The binder covered a surface of a GyrI-like domain-containing protein from Gammaproteobacteria where helices, strands and loops brought hydrophobic side chains together with polar and charged ones. The starting design was a helical minibinder of 78 residues.

Target sequence: MDKQQVEIATFAETKIAVYEHRGAPELVNESAGKFIAWRKNTGLSPVTKSQTFGIIYEDPKSVPAEEFRFDICGSVLQEVPDNDSGIINKTIPEGRCAVIRHQGSHDHLGAKVHYLYGQWLPRSGESLRDFPCFFHYINFFPEVAEHELITDIYLPLI

Starting binder sequence: MITLEELEEIAQLAGPLSYSAALAFAVIRYGVDQLSPEDRRRLRERYDKNGERYVAHLEANGLDPAEVREVMRRLREQ

Predicted complex (target, then binder):
Amino acid sequence: MDKQQVEIATFAETKIAVYEHRGAPELVNESAGKFIAWRKNTGLSPVTKSQTFGIIYEDPKSVPAEEFRFDICGSVLQEVPDNDSGIINKTIPEGRCAVIRHQGSHDHLGAKVHYLYGQWLPRSGESLRDFPCFFHYINFFPEVAEHELITDIYLPLI
Amino acid sequence: MITLEELEEIAQLAGPLSYSAALAFAVIRYGVDQLSPEDRRRLRERYDKNGERYVAHLEANGLDPAEVREVMRRLREQ
């Protein structure tokens, strides 16, 4: 009954500015704050003209806190110069992805991620590519309310 | 001076699997005391309407609701 609408799409290669959060999930707030401050101070990945992503390497429930990894990302047109803000350059590679759209609070986002890995993927005939699951945040506070947030979840495939 | 919208932005980027926890942490970390009176009233209304749902969600997922409870406590104390 809980069929979720999953589509296959090709994600275009995207250059990103990244703040790497490494450590306890509850401390990601500090990492997010540093990324947002950098974004506002420099204007190199402005929220109104850039895409915003989160790359999640592990289920936070499945690893010790000190092993948790989450990348906070904004698309860029050119590489970010060396800086004291902790921002580095990465690329989200081009490739096929399973994509599911989540509307609503991120409190319920994990259920869709678990659906992709636990129910959709085993029945799909697809195989995972060696790149993590990532989120594309489509809209933002304060433009929308919590229940109006839209987040696309990408699961990279071969 | 931080606004409620800035706290919500931090929570959005910080809480991919638990918005409730991320919002509470941001509020405590960046300051209930630094909100304007209007933003404080809006935040209190948010937690009056949703606080128990946030706690229940965190408990159901094996996460500690302590920060949500602390935000609720601070907002009631003015």
């Amino acid at each position: 009954m809980d069929k979720q609408q999953v589509e296959i799409a090709t994600f275009a290669e995207t250059k990103i500015a990244v703040y790497e959060h490494r450590g306890a999930p509850e401390l990601v707030n500090e990492s997010a704050g540093k990324f947002i401050a950098w974004r506002k101070n420099t204007g190199l990945s402005p929220v109104t003209k850039s895409q915003t992503f989160g790359i999640i390497y592990e289920d936070p429930k499945s690893v010790p806190a000190e092993e948790f990894r989450f990348d906070i990302c904004g698309s860029v047109l050119q590489e970010v110069p060396d800086n004291d803000s902790g921002i580095i350059n990465k690329t989200i590679p081009e490739g096929r992805c399973a994509v599911i759209r989540h509307q609503g609070s991120h409190d319920h986002l994990g259920a869709k991620v678990h659906y992709l890995y636990g129910q959709w993927l085993p029945r799909s005939g697809e195989s995972l590519r060696d790149f993590p699951c990532f989120f594309h945040y489509i809209n933002f506070f304060p433009e929308v309310a919590e229940h109006e947030l839209i987040t696309d979840i990408y699961l990279p495939l071969i | 001076m931080i606004t409620l919208e800035e706290l919500e932005e931090i929570a959005q980027l910080a809480g991919p699997l638990s918005y409730s926890a991320a919002l509470a942490f941001a509020v405590i970390r960046y300051g209930v005391d630094q909100l304007s009176p209007e933003d404080r009233r809006r935040l209190r209304e948010r937690y009056d309407k949703n606080g128990e749902r946030y706690v229940a969600h965190l408990e159901a997922n094996g996460l500690d609701p302590a920060e949500v409870r602390e935000v609720m406590r601070r907002l009631r104390e003015q």

All structures and changes in binding described here were computed, and none was measured. Each step mutated the running best, initially the starting design, and was compared with it.

## Step 1: A14R

The A14R variant's predicted hold on the target was looser. Ala14, in the binder's first helix, had packed against target Val28 and Asn29, and the variant could not be placed with confidence. A long, charged side chain probably did not fit where a methyl group had sat.

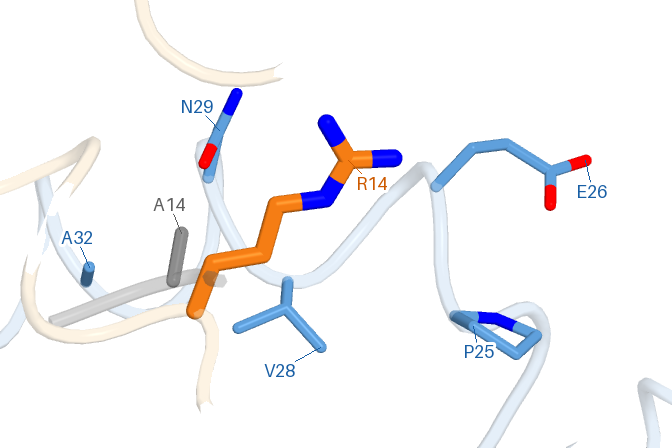
A14R near target Val28, Asn29 and Ala32, with the old side chain in gray, the new one in orange and target residues in blue. Here and below, any dashes link polar atoms that lie close in one sampled model; the text counts only contacts that most of the models share.

## Step 2: Y30R/Y54F

Under Y30R/Y54F, predicted affinity went down. Binder Tyr30, in the second helix, had only grazed target Asn29 and Glu30, while Tyr54, in the third, had hydrogen-bonded to target Glu146. Phenylalanine lacks the hydroxyl for that bond, a possible cause, although no reliable pose emerged.

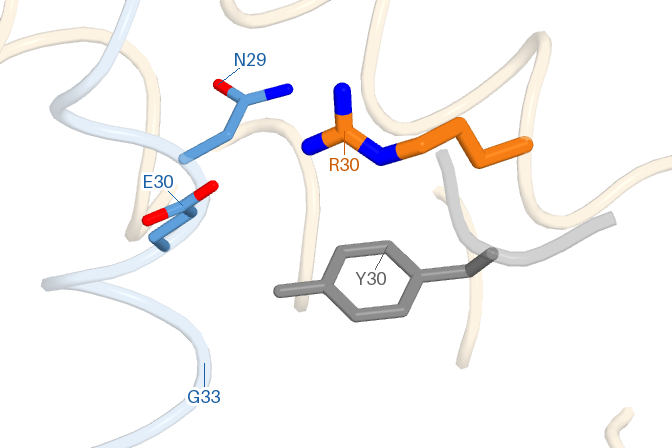
Y30R near target Asn29, Glu30 and Gly33, with the variant laid onto the earlier design's pose.

## Step 3: E9P

Modelled binding with E9P worsened. Glu9, in the binder's first helix, had rested on target Ile36 and formed a salt bridge with Lys40. The new pose was uncertain, but proline removes the charge and may also have distorted the helix.

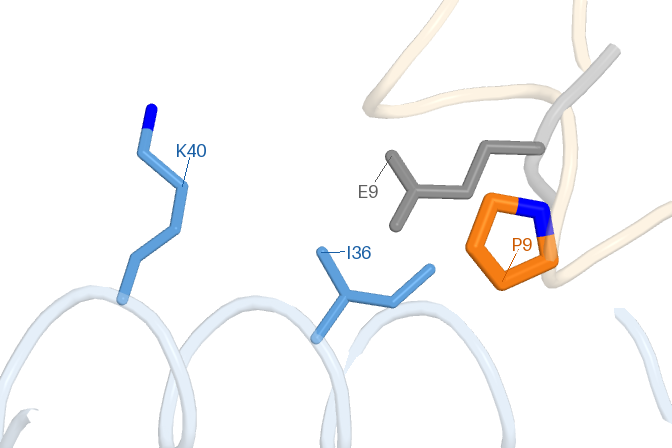
E9P beside target Ile36 and Lys40.

## Step 4: S20N/Y30W

According to the prediction, S20N/Y30W bound worse than the running best. Ser20, in the binder's second helix, had hydrogen-bonded to target Asp107 through both backbone and side chain, whereas Tyr30 was peripheral. Asparagine may have been too large for that arrangement, but no dependable structure was obtained and tryptophan could also have contributed.

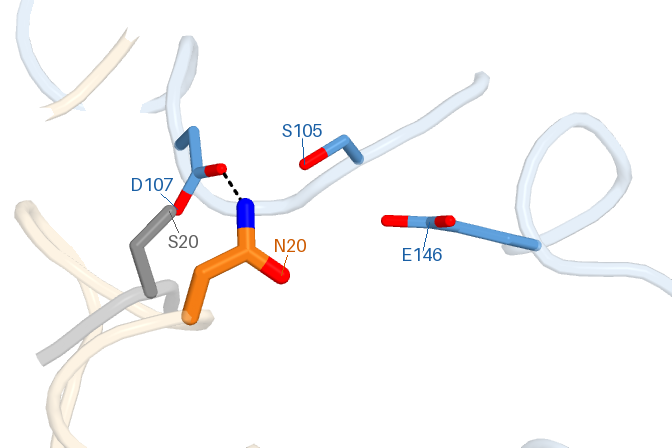
S20N near target Ser105, Asp107 and Glu146.

## Step 5: E5Y/Q12W

E5Y/Q12W was predicted to make a poorer binder. In the binder's first helix, Glu5 had touched target Pro142. Gln12 had packed on target Phe140 and Phe141 and hydrogen-bonded to His106 and the backbone of Asn139 and Phe141. Tryptophan was unlikely to reproduce this network, though the variant's placement remained unresolved.

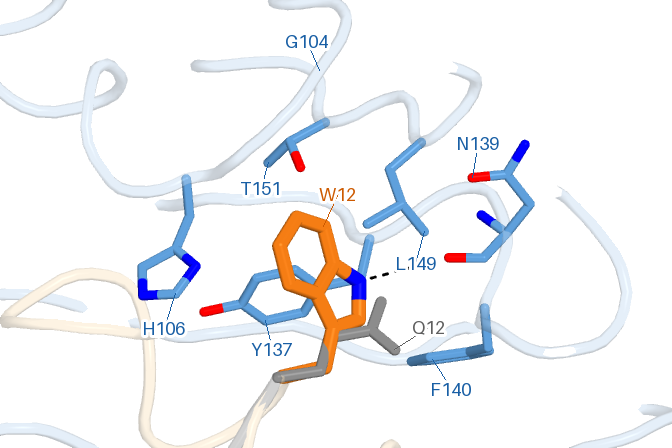
Q12W near target His106, Tyr137, Asn139 and Phe140.

## Step 6: E8Q/L13R

The E8Q/L13R variant's computed hold was looser than the running best's. In the binder's first helix, Glu8 had lain against target Phe141, and Leu13 against Ile36 and Tyr137. No trustworthy pose resulted. Putting a charge into the hydrophobic site at position 13 seemed the likelier cause.

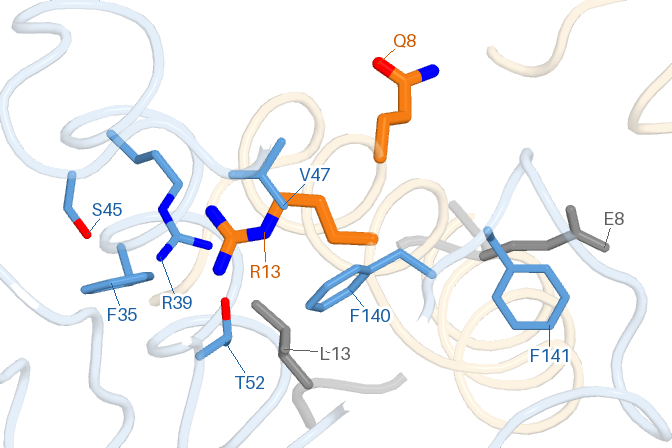
E8Q/L13R near target Phe35, Thr52, Phe140 and Phe141, with the variant laid onto the earlier design's pose.

## Step 7: E8F/L13I

Under E8F/L13I, predicted affinity went up, and the variant became the running best. Binder Phe8 kept the contact with target Phe141, now between aromatic side chains. Binder Ile13 retained target Ile36 and Tyr137, added Ala32, Thr52 and Ile72, and made a backbone hydrogen bond to Tyr137. Better hydrophobic packing at either position plausibly outweighed losses elsewhere, including the salt bridge from binder Glu9 to target Lys40.

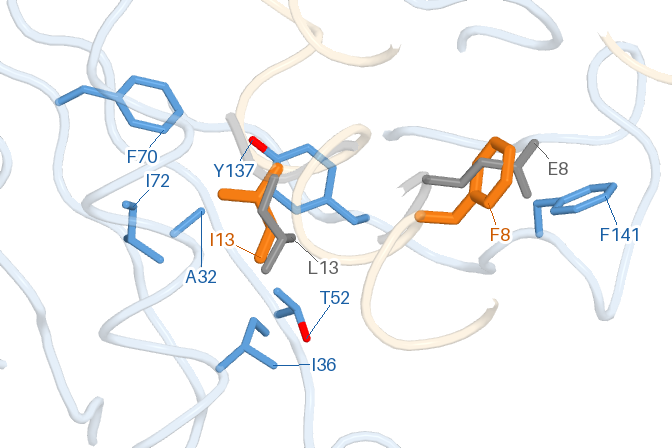
E8F/L13I among target Ala32, Ile36, Thr52, Ile72, Tyr137 and Phe141.

## Step 8: E9M/I10F

Predicted binding with E9M/I10F worsened sharply. Binder Glu9 had by now paired with target Arg39 while packing on Ile36, Val47 and Phe140. Its neighbour Ile10 had lain along the target helix at Asn29, Ala32, Gly33 and Ile36. Lost charge or a crowding ring could each explain why no convincing complex formed in the model.

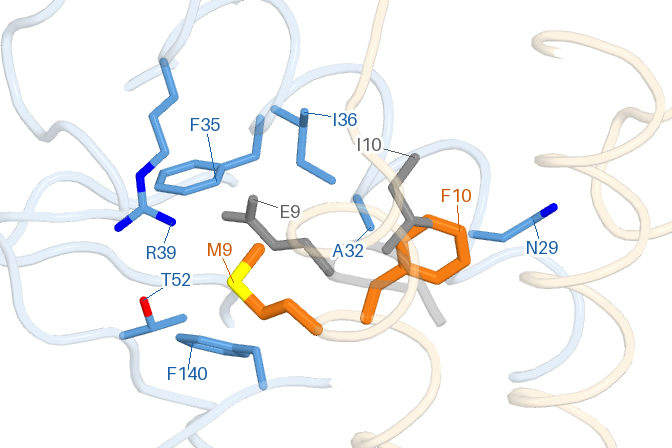
E9M/I10F near target Asn29, Ala32, Ile36, Arg39 and Phe140.

## Step 9: Y19W

According to the prediction, Y19W bound far worse than the running best. Tyr19, in the binder's second helix, had packed on target His106 and Asp107, with a backbone hydrogen bond to the latter. The larger indole may have displaced this segment, although the variant's position was uncertain.

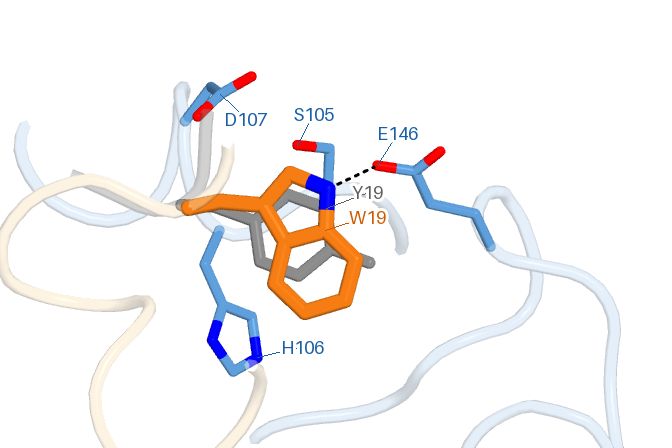
Y19W near target Ser105, His106, Asp107 and Glu146.

## Step 10: E9A/R42F

E9A/R42F was predicted to make a much poorer binder, with no well-defined pose. Alanine could supply neither binder Glu9's salt bridge to target Arg39 nor its reach for packing. Arg42, in the binder's third helix, had touched target Pro142. The outcome again suggested that Glu9 mattered, without excluding an effect of R42F.

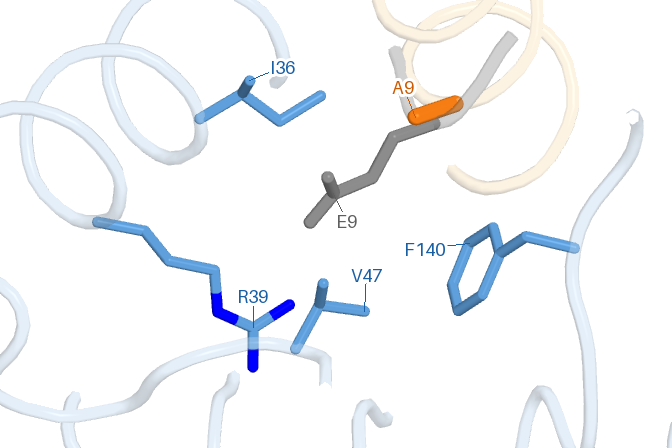
E9A near target Ile36, Arg39, Val47 and Phe140.

## Step 11: F25R

The F25R variant's predicted hold was firmer, and it became the running best. Phe25, in the binder's second helix, had packed on target Asn29 and Glu30. Arginine packed on Glu26 and Asn29 and hydrogen-bonded to the Glu26 backbone, while binder His57 gained a hydrogen bond to target Asp107. A positive hydrogen-bond donor probably suited this acidic patch better than a nonpolar ring.

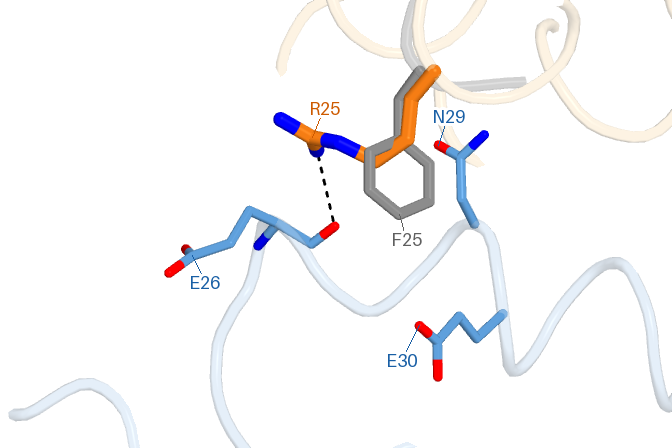
F25R beside target Glu26, Asn29 and Glu30.

## Step 12: F8E/H57N

Under F8E/H57N, computed affinity went down steeply. Binder Phe8 had been resting on target Pro142, and the restored glutamate touched Phe141 instead. In the binder's third helix, Asn57 preserved histidine's packing and hydrogen bond with target Asp107, but binder Arg25 lost its bond to target Glu26. Removing the ring at position 8 may have mattered, though the contacts did not explain so large a drop.

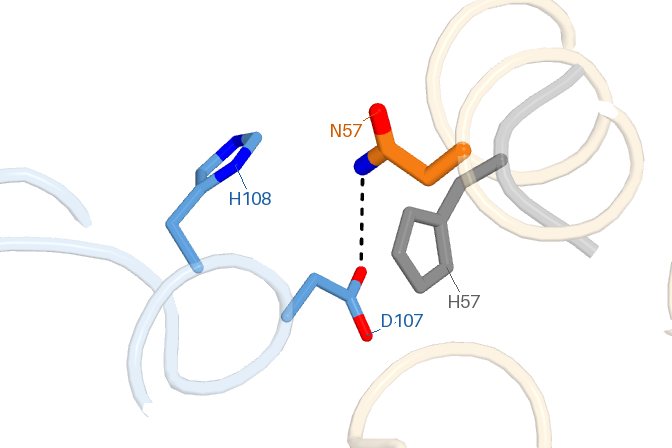
H57N beside target Asp107 and His108.

## Step 13: Y19L

Modelled binding with Y19L worsened. Like the tyrosine, binder Leu19 packed on target His106 and Glu146 and bonded through its backbone to Asp107, and it also reached Ser105. Elsewhere, binder Arg25 and His57 lost their hydrogen bonds, and Leu17 left target Val28. Since both leucine and tryptophan fared worse, tyrosine's particular shape may have helped seat the binder.

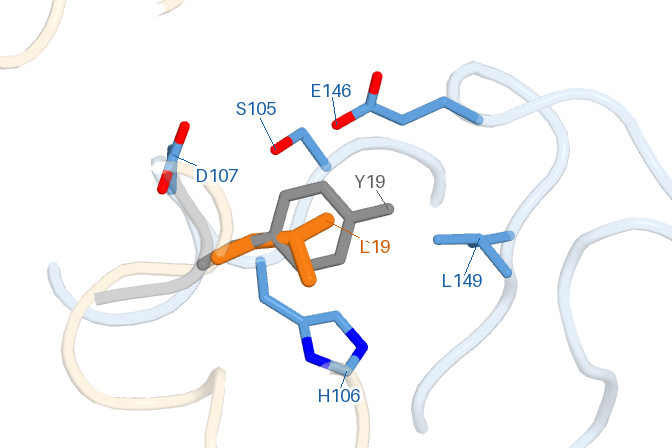
Y19L near target Ser105, His106, Asp107 and Glu146.

## Step 14: I10L/R46E

According to the prediction, I10L/R46E bound far better, and it became the running best. Binder Leu10 kept target Asn29 and Ala32 but released Gly33 and Ile36. In the binder's third helix, Arg46 had formed a salt bridge with target Glu146 and a hydrogen bond to the Val144 backbone, whereas Glu46 simply packed on Phe141. Binder Gln12 regained packing and a hydrogen bond with target Phe141, but lost its bond to Asn139. These exchanges did not readily account for the gain, and neither mutation was tested alone.

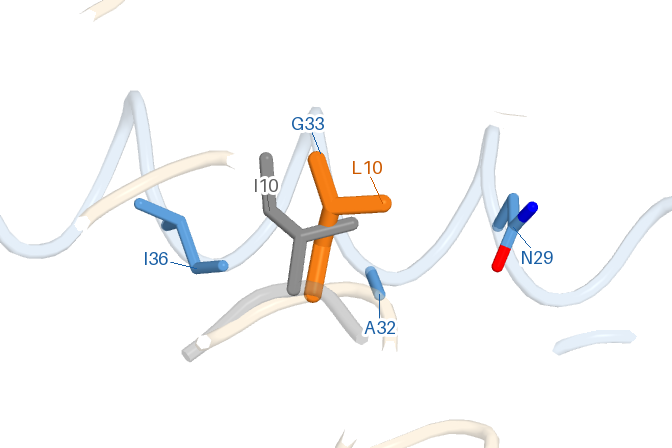
I10L beside target Asn29, Ala32, Gly33 and Ile36.

## Step 15: E6V/Y19F

E6V/Y19F was predicted to make a far poorer binder, and its docking was unresolved. In the binder's first helix, valine removed the charge with which Glu6 had paired with target Lys40. Binder Tyr19 had bonded to target Asp107 through its backbone, which phenylalanine could in principle still do. Either the lost salt bridge or the missing hydroxyl may have been responsible.

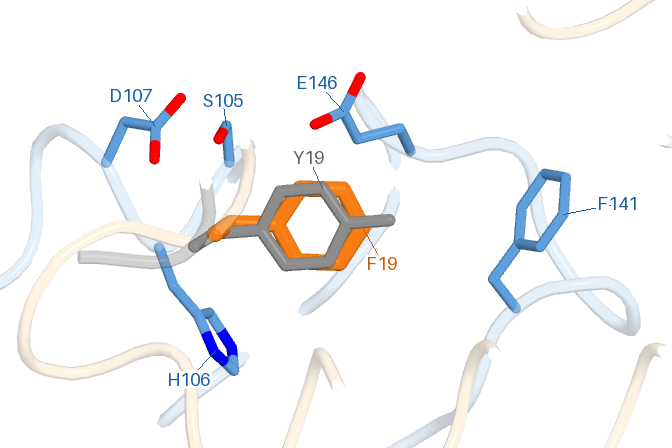
Y19F near target His106, Asp107, Phe141 and Glu146.

## Step 16: L17M/E46D

The L17M/E46D variant's computed hold was much looser. Leu17, at the end of the binder's first helix, had nestled among target Pro25, Val28, Pro60 and Phe68, and Glu46 had touched target Phe141. Flexible methionine may have filled the pocket less well, or the shorter aspartate may have lost its contact. No credible pose was available to distinguish these possibilities.

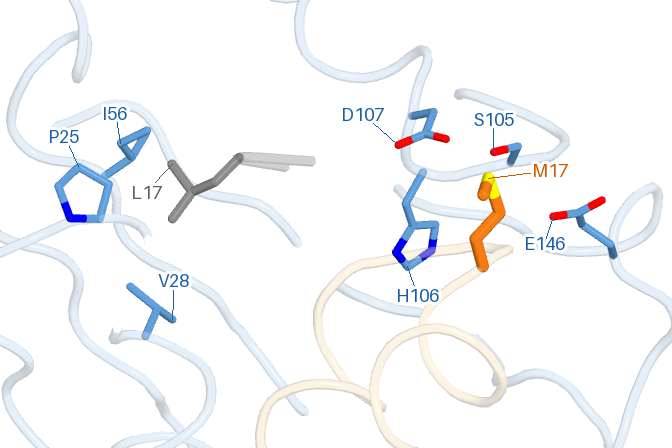
L17M near target Pro25, Val28 and Ile56, with the variant laid onto the earlier design's pose.

## Step 17: I13T/R53V

Under I13T/R53V, predicted affinity went down markedly, and the binding mode became uncertain. Threonine put a smaller, polar side chain where binder Ile13 had packed on target Ala32, Ile36, Thr52 and Ile72. In the binder's third helix, valine removed Arg53's salt bridge to target Glu146. Either loss could have been costly.

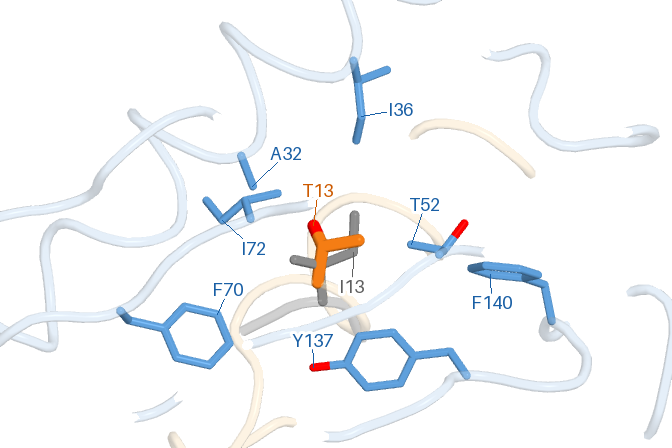
I13T among target Ala32, Ile36, Thr52, Ile72 and Tyr137.

## Final design and target preferences

The best design came from step 14 and carried E8F/I10L/L13I/F25R/R46E. It was predicted to bind far better than the starting design, with a confidently modelled interface.

Final binder sequence: MITLEELFELAQIAGPLSYSAALARAVIRYGVDQLSPEDRRRLREEYDKNGERYVAHLEANGLDPAEVREVMRRLREQ

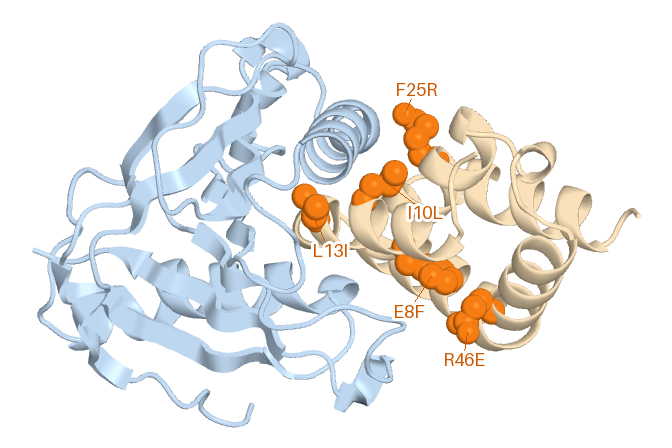
The final complex, with the target in pale blue, the binder in pale orange and side chains differing from the start as orange spheres.

The predictions favored a first helix with closely fitting nonpolar side chains: Ile13 against target Ala32, Ile36 and Ile72, Leu17 among target Pro25, Val28, Pro60 and Phe68, and a small Ala14 against target Val28. The best design also placed Leu10 on target Ala32, and Phe8 and Glu46 on target Phe141.

Around this core, the predictions favored complementary polar groups. Binder Glu6 and Glu9 paired with target Lys40 and Arg39, Arg25 and Arg29 met the acidic patch at target Glu26 and Glu30, and Arg53 paired with target Glu146. Binder Gln12 hydrogen-bonded to target His106 and Phe141, while Tyr19 and Ser20 anchored the second helix at target Asp107.

The predictions disfavored arginine at binder position 14, proline at 9, and tryptophan or leucine at 19. Paired mutations, which left individual effects uncertain, also argued against polar side chains at 13, added bulk at 10, 12 or 20, and loss of charge at 6, 9 or 53.